Researcher: The target is an archaeal PqqD family protein, or possibly one domain of it: MKELEGAYPVRLPVWWGRRGAAGPHPELKGVTGRFIVIRHPKKFKRFEGVLAKLLRAPKELRRPLDDMNSLLWELCDGTRNFEEICSFLDTTFHERIAPVEERTAAAITRFNQLGLIGLSQKPFDGEWECGPGIDPSGELDAPDEKLNLEWH

The starting design is a 91-residue minibinder: MDEDERIRRMTARRLREEALREEYRRFVEEISNPELRELAKRLIELQRRAGWIPNSIYLNIKRIMSAGNPERALRKHVRQFERHDARQRAQ

Predicted structure:
Amino acid sequence: MKELEGAYPVRLPVWWGRRGAAGPHPELKGVTGRFIVIRHPKKFKRFEGVLAKLLRAPKELRRPLDDMNSLLWELCDGTRNFEEICSFLDTTFHERIAPVEERTAAAITRFNQLGLIGLSQKPFDGEWECGPGIDPSGELDAPDEKLNLEWH
Amino acid sequence: MDEDERIRRMTARRLREEALREEYRRFVEEISNPELRELAKRLIELQRRAGWIPNSIYLNIKRIMSAGNPERALRKHVRQFERHDARQRAQ
């Protein structure tokens, strides 16, 4: 909780896209209220590569986010501190995200532990390549059309 | 309120951050390719100047070095942070 005081969460480079209809959301640039899906490439060690071939293991891991975590993800572009993010989430989801500070902090901490969000003590303008559809790994195939993902 | 507790929390945070800085310094020194090692050192400094906390610096470097083409990823990140740094100085 106090580690996040005044911090600016910022999405790290990872493939992500949007799907579904817009839910409730604030009127902010880059915030759509749609559901977020994050895709990661899988890496296999040499002996794991032989096993994966035999089992036809998937080449990617997919992380769909629920409506509250999707809005959180969209808000975390480096331009808003934790307190501002909590205010937007509170006015959007009300009782559903209560107590908002504790639940938002837990979500940001989990994203940080997964390597999906970095924390800065200053605003970060976000001009790096971490928008929807950008593949920083270069290892992902085109998204499965059945996922109905959009990424401009 | 409790000044002693506040001081203990500040000290613990400081020790954790120092440990993380030592850990990522060690990680970077173990990069065998000298060109990649120097790029990683540059990126760490740029991230620090941008205000990133030590845990975030470490996690980002580890992810980049695990990419399919770490050199391309490092050069791209260094350029992006250099642009950010230049814009901050121009303000």

How does it sit on the target?

Modeller: It has no placement that can be trusted. Every structure and outcome here comes from computation rather than measurement.

Researcher: What does I53A/N55Q do, in a binder loop and helix 3?

Modeller: The variant comes out behind the start in the prediction. It trims a hydrophobic side chain and lengthens an amide, but neither design docks reliably enough to show why that hurts.

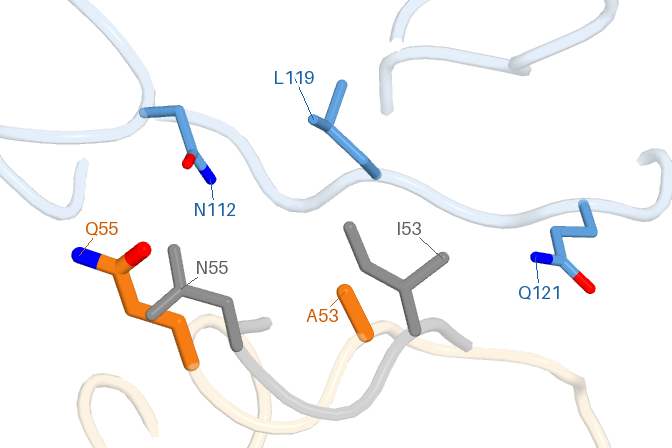
Binder I53A/N55Q with target N112, L119 and Q121, with old side chains gray, new ones orange and target residues blue. Throughout, dashed lines are the polar contacts of just the one model drawn; the description keeps to bonds found in a majority of the models.

Researcher: And G51P/W52F, in that loop?

Modeller: Predicted binding is reduced. Proline restricts the backbone and phenylalanine offers a smaller ring, but with the pose unsettled, neither can be singled out.

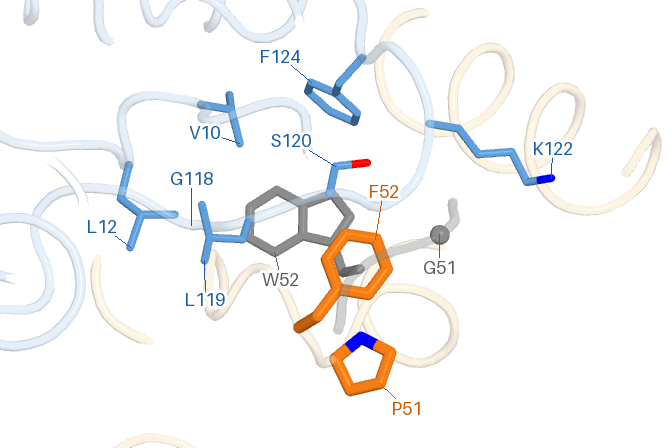
Binder G51P/W52F with target residues including V10, L12, S120 and F124.

Researcher: How about W52V/Q80W?

Modeller: That pair is computed to be unfavorable. The loop loses an aromatic ring and helix 4 gains one, with no dependable contacts to explain the result.

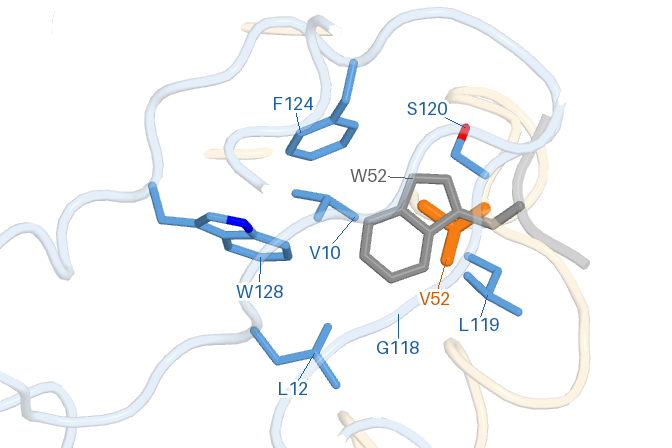
Binder W52V with target residues including V10, L12, F124 and W128.

Researcher: What happens with W52Q/I53N?

Modeller: It is predicted to impair binding. Two hydrophobic loop residues become polar amides. Lost nonpolar surface may matter, though the placement remains uncertain.

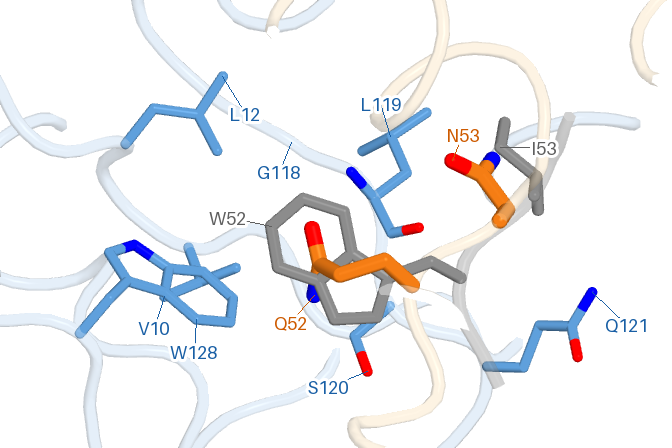
Binder W52Q/I53N with target residues including V10, L12, L119 and Q121.

Researcher: And K76A/H84M, both in helix 4?

Modeller: Predicted binding is essentially unchanged, so the start remains the incumbent, the best design so far. Removing a positive charge and replacing histidine with flexible methionine leaves the docking unresolved.

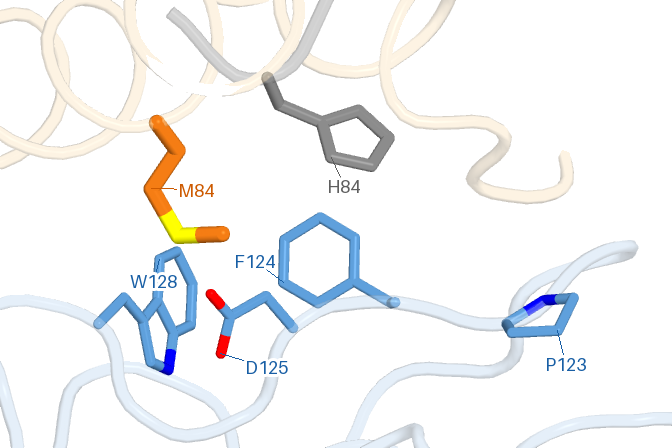
Binder H84M with target P123, F124, D125 and W128.

Researcher: What about S56F/S66W in helix 3?

Modeller: This is predicted to destabilize the complex. Two small hydroxyl side chains become bulky aromatics, which may be harder to accommodate, but there is no reliable pose to confirm that.

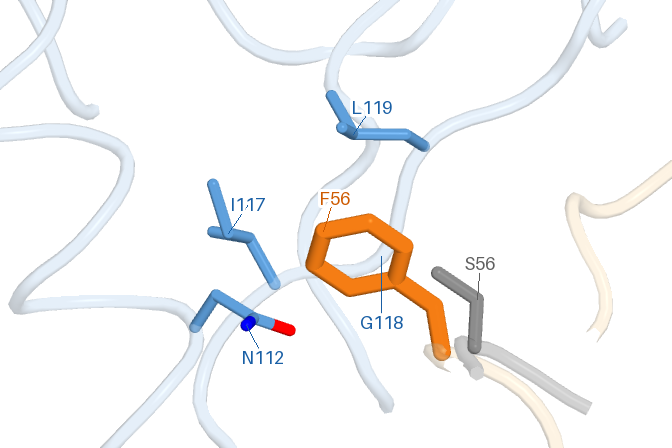
Binder S56F with target N112, I117, G118 and L119.

Researcher: How does S56I/H84L fare?

Modeller: It falls behind in the prediction, again without a settled placement. Helices 3 and 4 each trade a polar residue for an aliphatic one. Both variants replacing binder S56 lose ground, hinting that serine suits the position, although each carries another substitution.

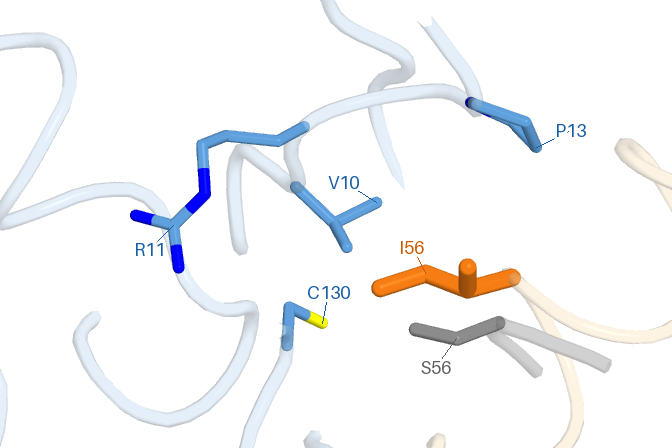
Binder S56I, with the old binder overlaid on the new pose, and target V10, R11, P13 and C130.

Researcher: And I53L/H84W?

Modeller: The prediction is about level, so neither substitution is kept. There is now a readable pose, however. Binder L53 rests against target L119 and Q121 and forms a backbone-to-backbone hydrogen bond with L119, while binder W84 lies against target F124 and G126. A clearer pose need not mean better predicted binding.

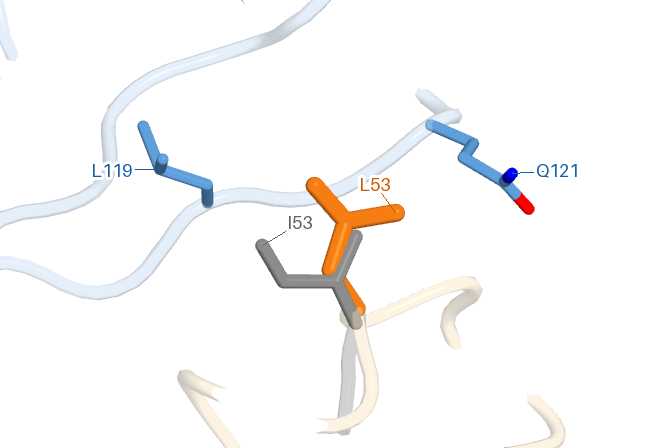
Binder I53L with target L119 and Q121.

Researcher: What does G51Y/R63K give?

Modeller: Predicted binding is reduced. The loop's glycine becomes a large aromatic, while helix 3 keeps its positive charge. Both glycine replacements fare poorly, so its flexibility may help, but neither is isolated and no trustworthy contacts support the idea.

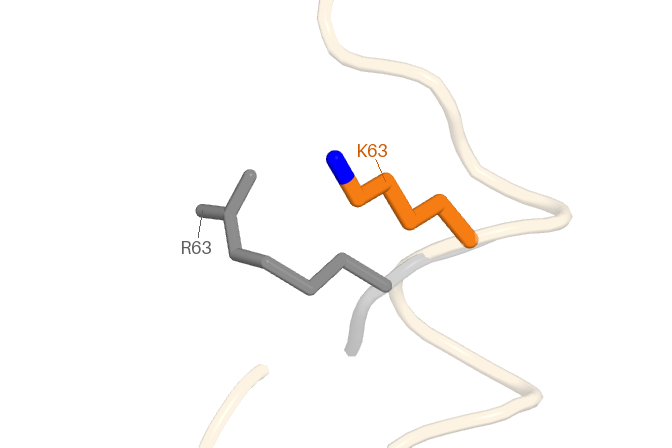
Binder R63K, with the old binder overlaid on the new pose and no target residue near enough to draw.

Researcher: How about E38R/A67W?

Modeller: It comes out ahead in the prediction and becomes the incumbent. Where the start had no defined interface, binder W67, in the loop after helix 3, now lies against target P41, P136 and S137. Proline rings are good partners for tryptophan's flat face, which may help anchor the binder. Binder R38, in helix 2, makes no lasting target contact, though its charge reversal could contribute indirectly.

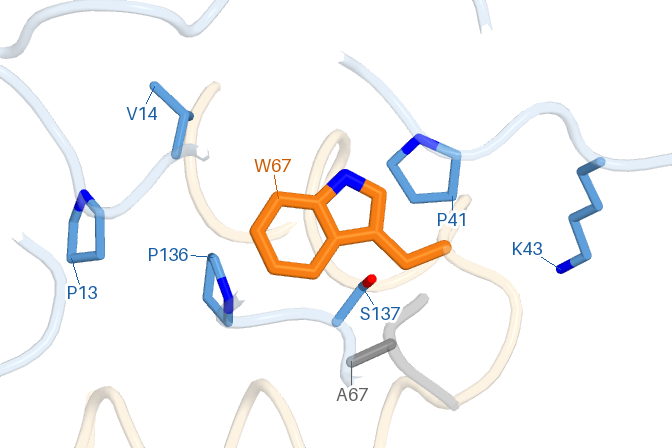
Binder A67W with target residues including P41, P136 and S137.

Researcher: On that background, what does W52F/H84Y do?

Modeller: Predicted binding is greatly improved, and both substitutions join the incumbent. Binder W52 lay against target V10, L12, G118, S120 and F124, and F52 keeps those partners while adding L119. Binder H84 touched target F124, and Y84 reaches G126 too. The smaller ring may fit this largely hydrophobic patch better while tyrosine extends the packing, but their contributions cannot be separated.

The pose also moves. Binder S56 trades target G118 for L119, and binder R63 gains packing with target L114 but loses a hydrogen bond to the G115 backbone. The backbone of binder M65 loses its hydrogen bond to target K43, and binder R13 approaches the like-charged target K2. W52F appeared in a losing variant with G51P, so the accompanying substitution or the background evidently matters.

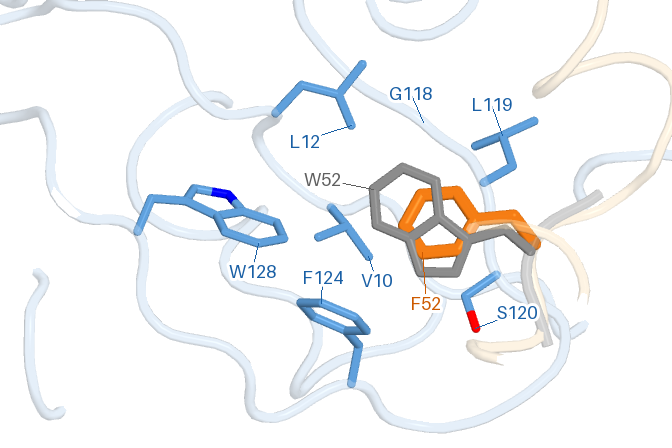
Binder W52F with target residues including V10, L12, L119 and F124.

Researcher: And R25E/N55V?

Modeller: That is computed to be strongly unfavorable. Binder N55 touches and hydrogen-bonds to target E3, whereas valine has no side-chain donor and holds no stable contact. The binder shifts, and its F81 loses target P13. Binder position 25, in helix 1, has no persistent contact before or after, so the lost hydrogen bond is the likelier cause.

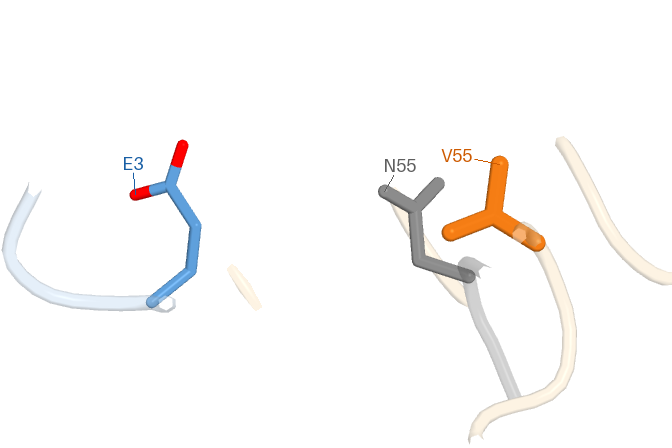
Binder N55V with target E3.

Researcher: What about T11S/N55V?

Modeller: It comes out far behind the incumbent in the prediction. Neither residue at binder position 11, in helix 1, engages the target consistently. The bond to target E3 disappears again, and in the altered pose binder F52 loses target L12 and L119. Two large losses sharing N55V point to the asparagine, although it is never changed alone.

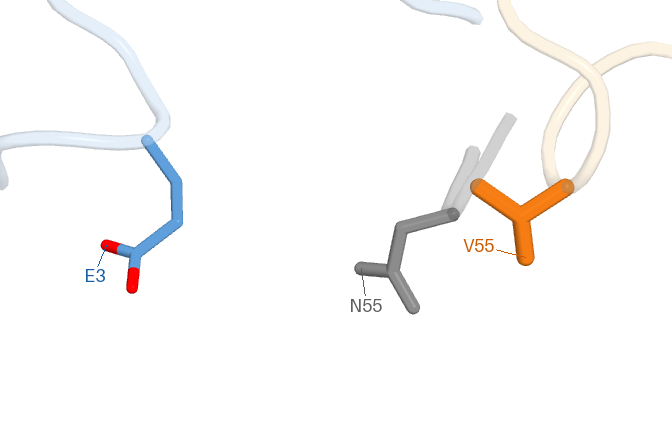
Binder N55V, from T11S/N55V, with target E3.

Researcher: How does W67R/Y84H compare?

Modeller: It is predicted to destabilize the complex severely. In the incumbent, binder W67 sits against target H40 and P41, while R67 keeps P41, loses H40 and hydrogen-bonds to S137. Binder H84 keeps target F124 but exchanges G126 for D125, bonding to its backbone. Elsewhere, binder F52 loses target L119 and binder S56 loses its hydrogen bond to target N112. The new polar contacts, including one from binder R72 to the target G138 backbone, apparently fail to compensate. Either substitution could be responsible.

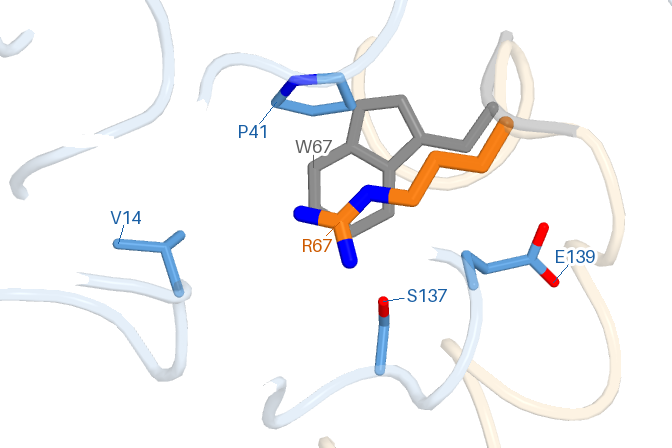
Binder W67R, with the old binder overlaid on the new pose, and target V14, P41, S137 and E139.

Researcher: And L59F/K76E?

Modeller: Predicted binding is about the same, so the incumbent stays. In helix 3, binder L59 only grazes target N112, whereas F59 settles against N112 and Q113, and binder N60 gains a hydrogen bond to the target G115 backbone. In helix 4, E76 gives up the lysine's contact with target C130 and its salt bridge to E139. The gains and losses may cancel.

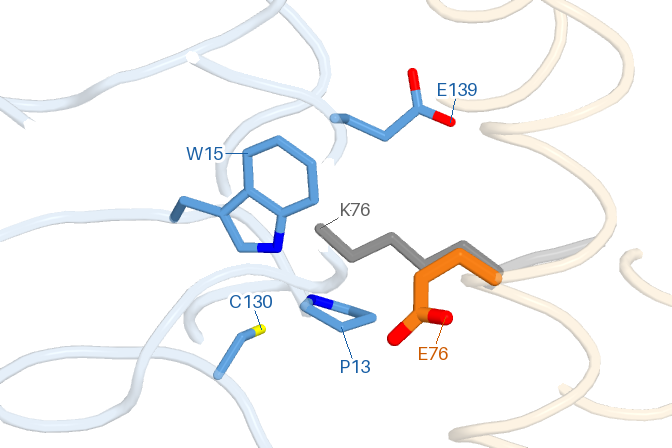
Binder K76E with target P13, W15, C130 and E139.

Researcher: Which design is best overall?

Modeller: The one carrying E38R/W52F/A67W/H84Y, which is far ahead of the start in the prediction and has a confidently modelled interface: MDEDERIRRMTARRLREEALREEYRRFVEEISNPELRRLAKRLIELQRRAGFIPNSIYLNIKRIMSWGNPERALRKHVRQFERYDARQRAQ

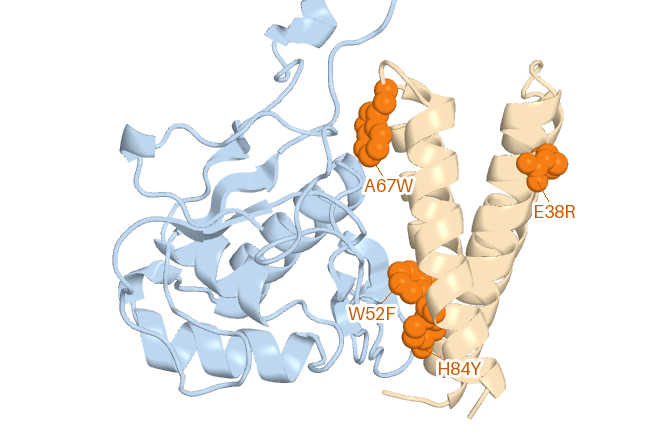
The final complex, with the target pale blue, the binder pale orange and the E38R/W52F/A67W/H84Y side chains as orange spheres.

Researcher: What does this target want from a binder?

Modeller: The predictions favor aromatic packing: binder F52 on the target patch around V10, L12, L119 and F124, binder Y84 on target F124 and G126, and binder W67 on target H40 and P41. Each arrived with another substitution, so individual credit is uncertain. Binder F81 adds a ring against target L12, P13, F124 and W128.

Around these they favor specific polar contacts. Binder G51 and I53 pair their backbones with target Q121 and L119, respectively. The amide of binder N55 bonds to target E3, and the small hydroxyl of binder S56 to target N112 and the L119 backbone. Along helix 4, binder K76, R83 and R87 form salt bridges with target E139, E129 and D125, although the first can be lost alongside L59F with little predicted change.

The predictions weigh most heavily against valine at binder position 55 and against giving up W67 and Y84 together. More tentatively, they disfavor replacing G51, putting bulky hydrophobic residues at 56, or making 52 and 53 small or polar.